The target is a DUF2505 family protein from Actinomycetes, or possibly one domain of it. The site considered here combines two helical stretches with neighbouring loops, and the binder was an 85-residue minibinder.

Target sequence: MPQFTVQLNVNGPASAVWALLTDDAFLEDLYRNRLQYVQWSVTARRTAPEGDLIREVALIPPMNAPAPVRKLLGSGFRETEESRFDPQQLTWTWRRIPSTMADKITEEGRVRVEEAADGSSRLIAETTIECKVFGVGGLMESTAEKHSRHDWETLGEALGQRLAEGTS

Starting binder sequence: GDDDDDLGLEPIGEDDIEDDDFRARIIAWADPDDDEVYVRIQFFDDDGDDDDFIIRVPFEDFDFDDGVDEEPLERFRRRRRRRRR

Co-folded model of the target and the binder:
Amino acid sequence: MPQFTVQLNVNGPASAVWALLTDDAFLEDLYRNRLQYVQWSVTARRTAPEGDLIREVALIPPMNAPAPVRKLLGSGFRETEESRFDPQQLTWTWRRIPSTMADKITEEGRVRVEEAADGSSRLIAETTIECKVFGVGGLMESTAEKHSRHDWETLGEALGQRLAEGTS
Amino acid sequence: GDDDDDLGLEPIGEDDIEDDDFRARIIAWADPDDDEVYVRIQFFDDDGDDDDFIIRVPFEDFDFDDGVDEEPLERFRRRRRRRRR
């Protein structure tokens, strides 16, 4: 089962990073305008009694993948992302359910925000991508991992840029 | 015989995918001499382009436990052990 970790260093306090990770307008701008997603739309949002944020997002990603991967996912490919944000632990867990082969594809992860002694933050994103499609699961997994790493790195850049703009 | 030269190209499994948008057949062959599995992906009734892809997967990255036919896999494992001895 492929699992990988991305660590992002962001020049700003953990509380500010956390606020942006739960800021729907910030994220919509990131996904739609920087990552070229065709859709990133919050379809449900609520606060659980314990204070956790529960969010559901409808996604249509850009299909910058090898031709066999694009065809296996289909021209109508889309995902639903279910997320839970624990503000006490600064931990975000998420799962994406694909429109195609949902019984064969697992995409999920956990993100934790830590603050360093110098007041900067480290975002630690652990992602699991598994594809049980005979013969091609590895290609599907490596393609998804490449895109996931790019998305996380772009998030880190956007966080840094936004925090620099708001430090006055 | 003459067919012994083709033993490494015997299919080790296949699967069919049916979805609302497409149908596909996936076939895999293992060649112990190359340490790779060849995977052919055939798409049916896709947009008028008859697409047929072949990808190469190293043995260490291929899941031999998923969807592989037992008899061809046993022949492949026996041949690989013989090669390594």
């Amino acid at each position: 089962m492929p699992q990988f970790t991305v660590q992002l260093n962001v020049n700003g306090p953990a509380s500010a990073v956390w606020a942006l990770l739960t800021d729907d307008a910030f994220l919509e701008d990131l996904y739609r305008n920087r990552l070229q997603y065709v859709q990133w739309s919050v379809t449900a949002r609520r606060t659980a009694p314990e204070g956790d944020l529960i969010r559901e997002v409808a996604l249509i990603p850009p299909m910058n993948a090898p031709a066999p991967v694009r065809k296996l996912l289909g021209s109508g490919f889309r995902e639903t992302e279910e997320s839970r944000f624990d503000p006490q632990q600064l931990t975000w867990t998420w799962r994406r359910i694909p429109s195609t082969m949902a019984d064969k594809i697992t995409e999920e992860g956990r993100v934790r925000v830590e603050e360093a002694a110098d007041g900067s933050s480290r975002l630690i994103a652990e992602t699991t991508i598994e594809c049980k499609v005979f013969g091609v699961g590895g290609l599907m997994e490596s393609t998804a991992e490449k895109h996931s790493r790019h998305d996380w790195e772009t998030l880190g850049e956007a966080l840094g840029q936004r925090l620099a703009e708001g430090t006055s | 015989g003459d067919d012994d030269d083709d033993l490494g190209l015997e299919p080790i499994g296949e699967d069919d995918i049916e979805d609302d948008d497409f149908r596909a057949r996936i076939i895999a062959w293992a060649d112990p001499d190359d340490d790779e599995v060849y995977v052919r992906i055939q798409f049916f009734d896709d947009d008028g382009d008859d697409d047929d892809f072949i990808i190469r997967v190293p043995f260490e990255d291929f899941d031999f436990d998923d969807g592989v036919d037992e008899e061809p896999l046993e022949r492949f494992r026996r041949r690989r052990r013989r090669r390594r001895r």

All structures were predicted, and every binding outcome was computed from them rather than measured.

In the starting model, binder strand residues Asp15, Ile26 and Ala28 gathered around Phe134 in a target loop. Binder residues Phe22, Ile41, Phe43, Asp51 and Phe53 covered a helical patch formed by target Ala67, Pro68, Lys71 and Leu72. Each mutant was made from the current lead, initially this starting design. Residues below belong to the binder unless assigned to the target.

## Mutant 1: Asp61→Leu

Asp61 sat in a loop with no consistent target contact. For the Asp61→Leu mutant, the interface was predicted to bind about as well as before, and the substitution was not kept. Leu61 lay against target Gly138, Leu139 and Ser142 and formed a backbone-to-backbone hydrogen bond with that glycine. Ile41, however, lost contact with target Val136, which may have offset the gain.

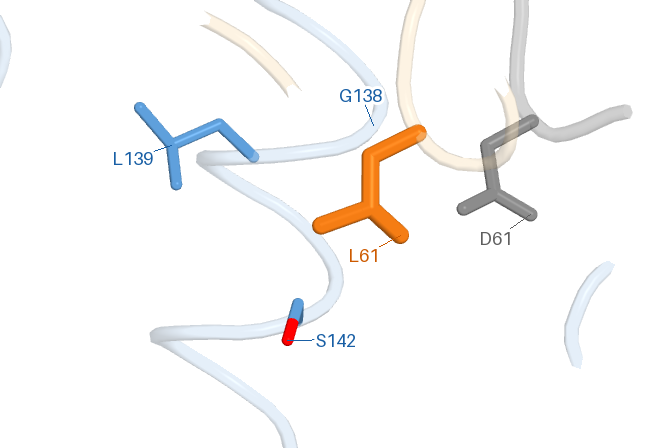
Asp61→Leu is shown with the old side chain in gray, the new one in orange, and target Gly138, Leu139 and Ser142 in blue. Throughout, dashed lines are the polar contacts of just the one model drawn; the text follows the consensus of the predictions, so the two can differ.

## Mutant 2: Ile26→Gln

Ile26, on the second strand, rested against target Phe134. With Ile26→Gln, binding was expected to decrease relative to the current lead. Gln26 touched target Phe134 and Val136 and hydrogen-bonded to their backbones, while Val68 also reached target Phe134. Burying an amide costs it its bonds to water, and the new bonds probably did not repay that cost.

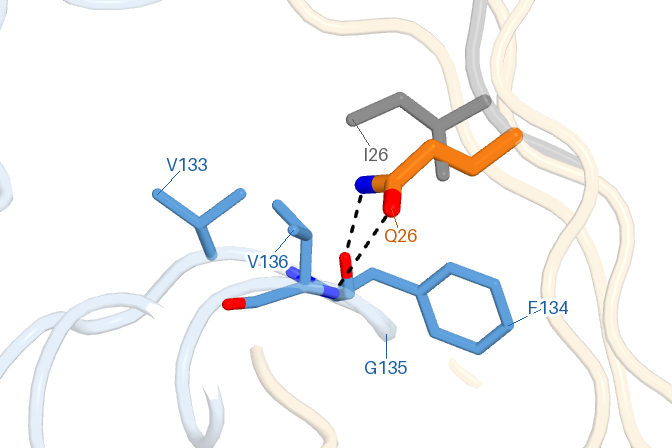
Ile26→Gln is shown beside target Val133, Phe134, Gly135 and Val136.

## Mutant 3: Ile26→Leu/Phe43→Ile/Ile55→Tyr

Ile26 contacted target Phe134, Phe43 on the third strand met target Lys71 and Leu72, and Ile55 on the fourth grazed target Val136 and Leu139. Built from the current lead, this mutant was predicted to be the weaker binder. No reliable binding pose emerged, so contacts cannot explain the result. Reshaping three strand side chains may have spoiled the fit, even though they remained largely hydrophobic.

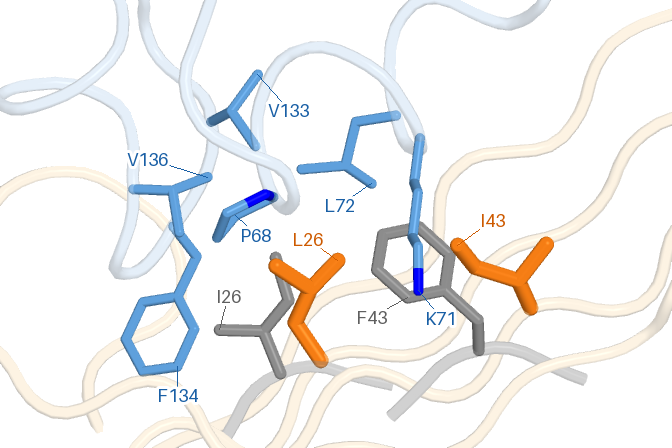
Ile26→Leu and Phe43→Ile are shown with target Pro68, Lys71, Leu72, Val133, Phe134 and Val136.

## Mutant 4: Asp21→His/Ala24→Phe/Phe43→Tyr

Neither Asp21, in a loop, nor Ala24, on the second strand, engaged the target consistently, whereas Phe43 lay against target Lys71 and Leu72. These substitutions left the predicted hold far looser than the current lead's. The mutant could not be placed with confidence. Extra bulk at 24 or a buried hydroxyl at 43 could be responsible, but neither was tested alone.

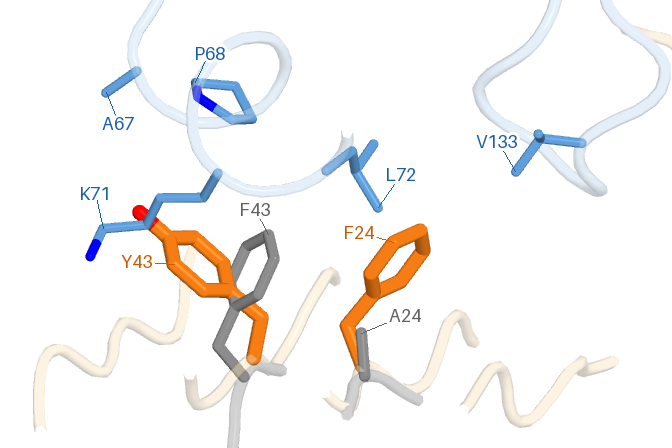
Phe43→Tyr and Ala24→Phe are laid onto the current lead's pose, beside target Ala67, Pro68, Lys71, Leu72 and Val133.

## Mutant 5: Phe43→Thr

Phe43→Thr changed only the residue facing target Lys71 and Leu72, and it tended to worsen predicted binding. Thr43 still reached the lysine but not the leucine. New contacts from Ile17 to target Val133, Phe22 to target Lys71, and Asp19 to the backbone of target Met101 did not compensate. A small polar side chain probably could not cover the nonpolar surface that the ring had shielded.

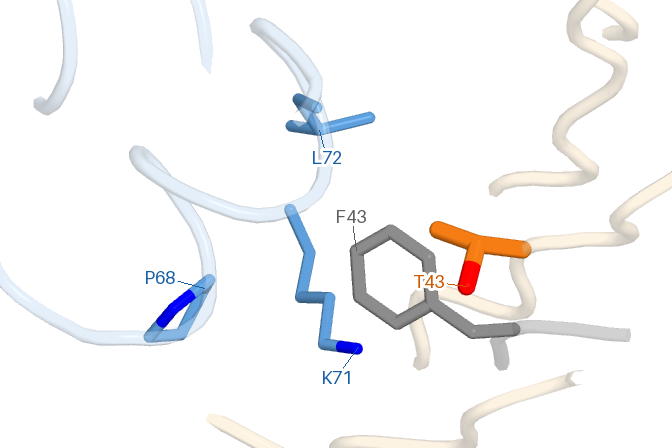
Phe43→Thr is shown with target Pro68, Lys71 and Leu72.

## Mutant 6: Phe62→Leu

The loop residue Phe62 lay over target Gly135. Phe62→Leu seemed to hurt modelled binding. Leu62 contacted target Phe134 instead, and Asp66 picked up target Lys132. Glycine leaves its backbone exposed, and a flat ring may cover such a surface better than a branched side chain.

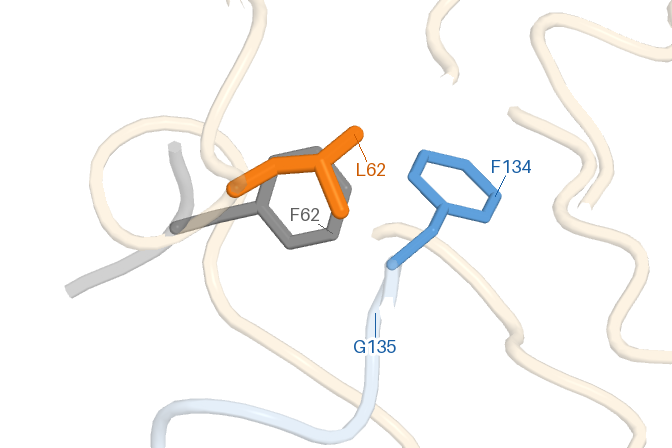
Phe62→Leu is shown beside target Phe134 and Gly135.

## Mutant 7: Asp19→Gln

Asp19, on the first strand, only brushed target Thr100 and Met101. The Asp19→Gln mutant was predicted to bind better and became the current lead. Gln19 touched the same residues just as lightly, so contacts did not explain the gain. Removing a negative charge near the loop carrying target Asp103 may have eased repulsion.

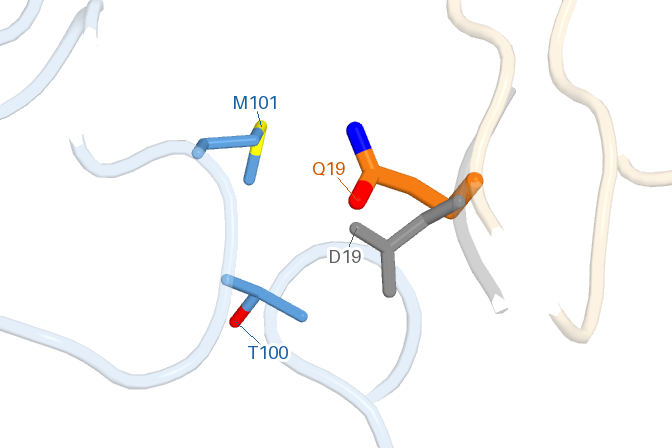
Asp19→Gln is shown with target Thr100 and Met101.

## Mutant 8: Phe53→Val

In the current lead, the loop residue Phe53 spanned target Ala67, Pro68 and Lys71. With Phe53→Val, binding was expected to decrease. Val53 retained only target Pro68, suggesting that valine was too short to reach across this part of the helix.

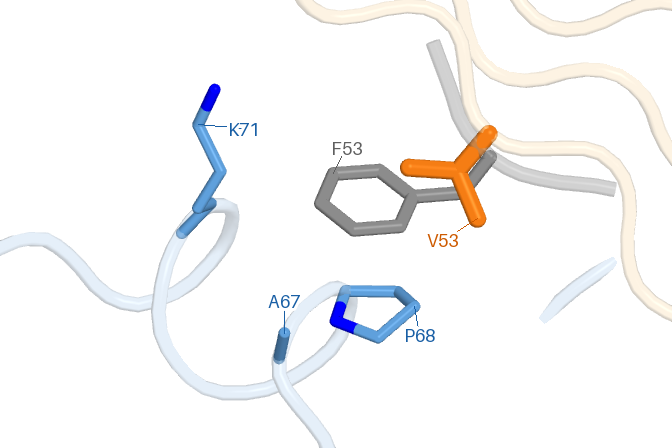
Phe53→Val is shown against target Ala67, Pro68 and Lys71.

## Mutant 9: Glu14→Arg

Glu14, on the first strand, made only glancing contact with target Phe134. The Glu14→Arg mutant was computed to be neither stronger nor weaker than the current lead and was set aside. Arg14 remained equally peripheral, which probably explains why reversing the charge mattered so little.

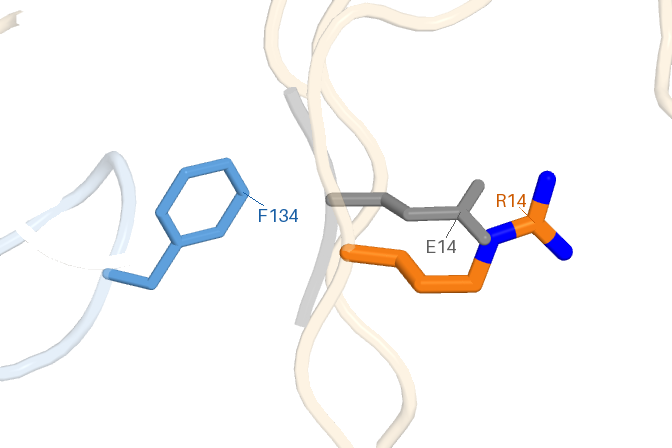
Glu14→Arg is shown near target Phe134.

## Mutant 10: Glu14→Met

Glu14→Met put a nonpolar side chain at the same position on the fringe of target Phe134. It left the predicted hold about as it was, so Glu14 stayed. Met14 hardly reached the ring either, and hydrophobicity presumably offers little where no surface gets buried.

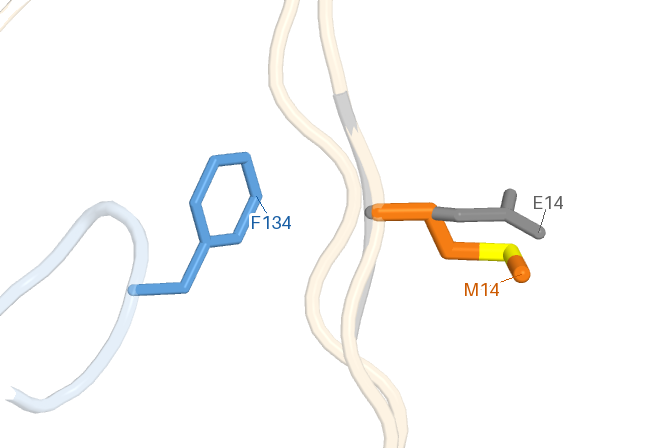
Glu14→Met is shown near target Phe134.

## Mutant 11: Asp51→Glu/Phe53→Glu/Gly67→Asn

Among these loop residues, Asp51 formed a salt bridge with target Lys71, Phe53 covered target Ala67, Pro68 and Lys71, and Gly67 skimmed target Phe134. Together the substitutions tended to improve predicted binding, and all three joined Gln19 in the current lead.

Both glutamates formed salt bridges with target Lys71, Glu53 kept contact with target Pro68, and Asn67 settled against target Phe134. Gln19 and Phe22 gained contact with target Met101, the glutamine also bonding to its backbone, while Ile41 lost target Val136. Unlike valine, glutamate at 53 reached the lysine, which may have made up for the missing ring. No single substitution can be credited, however.

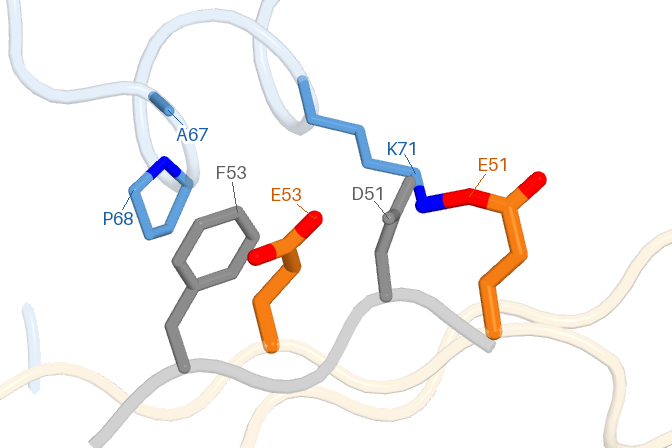
Phe53→Glu and Asp51→Glu are shown with target Ala67, Pro68 and Lys71.

## Mutant 12: Gln19→Lys/Val39→Asn/Phe43→Leu

Gln19 now hydrogen-bonded to target Asp103 and the backbone of target Met101. On the third strand, Val39 contacted target Gly135 and Val136, and Phe43 met target Lys71 and Leu72. Replacing all three seemed to hurt predicted binding severely. With no dependable pose, the cause remained uncertain. Losing the ring at 43 fits the earlier results, and a polar amide at 39 may have added to the damage.

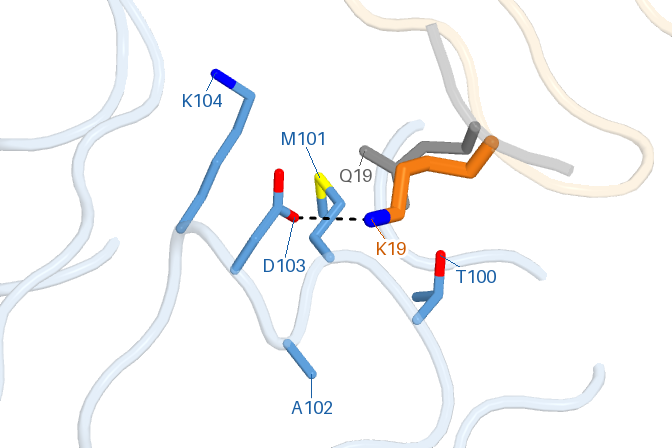
Gln19→Lys is shown with target Thr100, Met101, Ala102, Asp103 and Lys104.

## Mutant 13: Asp61→Leu

In the current lead, Asp61 touched target Gly138 and Leu139, with hydrogen bonds to the latter's backbone and to target Ser142. This time the Asp61→Leu mutant was predicted to bind better, and it became the current lead.

Leu61 nestled against all three target residues without those hydrogen bonds. Elsewhere, Ile17 lost target Met101, and Glu53 lost its contact and salt bridge with target Lys71. With the loop already lying against this helix, a nonpolar side chain was probably cheaper to bury than a charge. A substitution that was neutral in one background can therefore deserve another try.

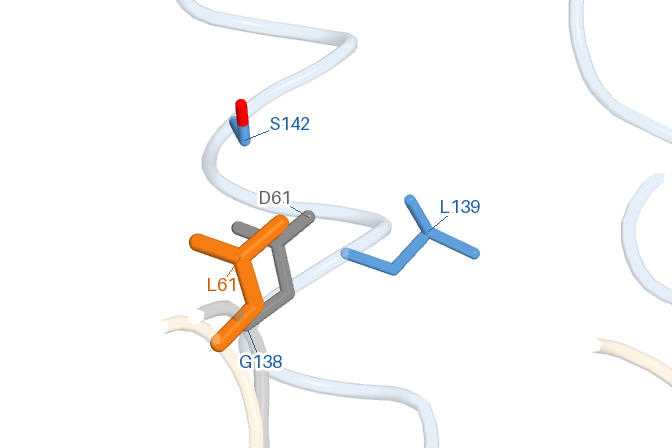
Asp61→Leu is shown against target Gly138, Leu139 and Ser142.

## Mutant 14: Asp15→Ala/Phe59→Tyr/Phe64→Pro

Asp15, on the first strand, contacted target Phe134, while the loop residues Phe59 and Phe64 had no persistent target partner. With these substitutions, binding was expected to fall below that of the current lead. Ala15 kept its contact, Tyr59 and Pro64 stayed uninvolved, and Val57 and Val68 gained target Leu139 and Phe134, respectively. The contacts did not account for the decline, although proline may have constrained the loop unfavorably.

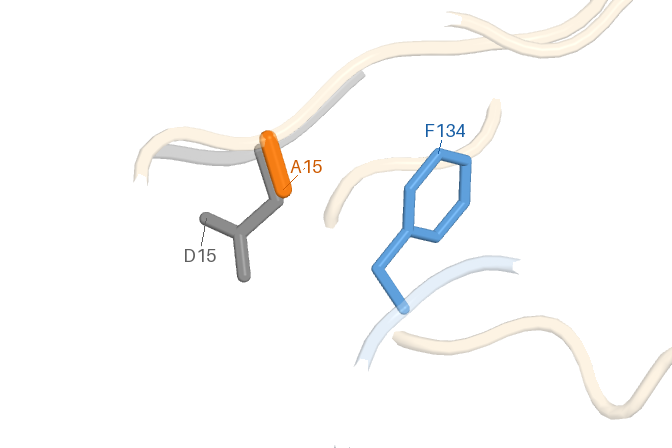
Asp15→Ala is shown beside target Phe134.

## Mutant 15: Leu61→Gln

Leu61 rested on target Gly138, Leu139 and Ser142. Built from the current lead, the Leu61→Gln mutant was predicted to be much the weaker binder. Gln61 made no lasting contact, and Val39 lost target Val136. Ile41 regained that valine, and hydrogen bonds appeared from Gln19 to target Thr100 and from the Glu51 backbone to target Lys71. These apparently could not replace nonpolar coverage of the helix.

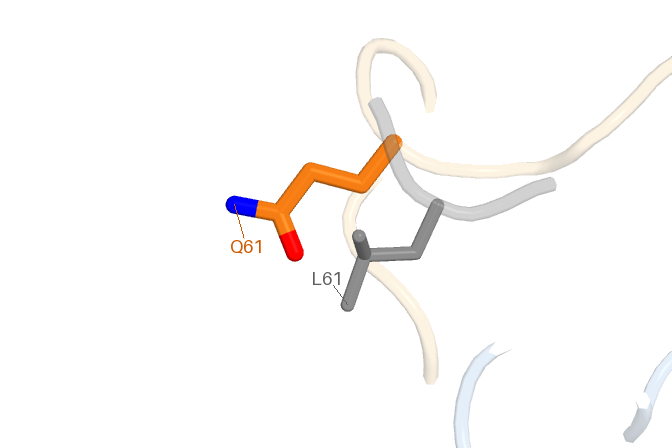
Leu61→Gln is shown with the old binder laid onto the new pose and no target residue close enough to draw.

## The resulting design

Mutant 13 was the best overall, carrying Asp19→Gln/Asp51→Glu/Phe53→Glu/Asp61→Leu/Gly67→Asn. It was predicted to bind far better than the starting design, with a confidently modelled interface.

Final binder sequence: GDDDDDLGLEPIGEDDIEQDDFRARIIAWADPDDDEVYVRIQFFDDDGDDEDEIIRVPFELFDFDDNVDEEPLERFRRRRRRRRR

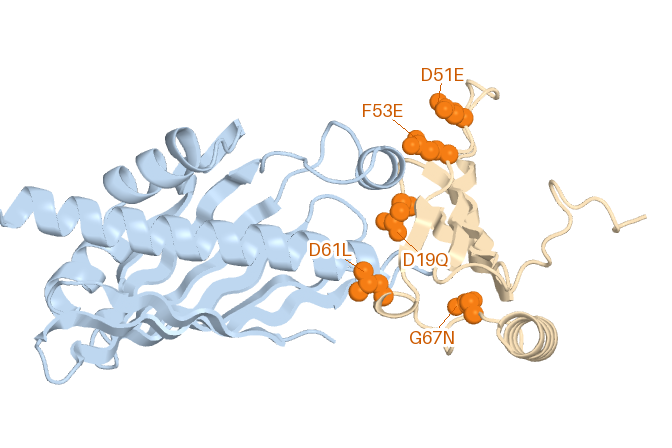
The final complex is shown with the target in pale blue, the binder in pale orange, and side chains that differ from the start as orange spheres.

## What the predictions favor

The predictions favor a largely nonpolar binding face. The target loop from Phe134 to Val136 suits Ile26 and an aromatic ring at 62, supported by Asp15, Ala28, Val39 and Asn67. The target helix bearing Pro68, Lys71 and Leu72 suits Phe43, alongside Phe22, Ile41 and Ile55. Target Gly138, Leu139 and Ser142 favor leucine at 61 once the other retained substitutions are present.

Around this core, neutral glutamine is preferred to aspartate at 19, near target Met101. Glutamates at 51 and 53 are supported only as a set with Asn67, and their salt bridges did not persist in the final model. Position 14 appears tolerant. The predictions argue against glutamine at 26 or 61, valine at 53, leucine at 62, and replacing Phe43, since every mutant that lost it fared worse.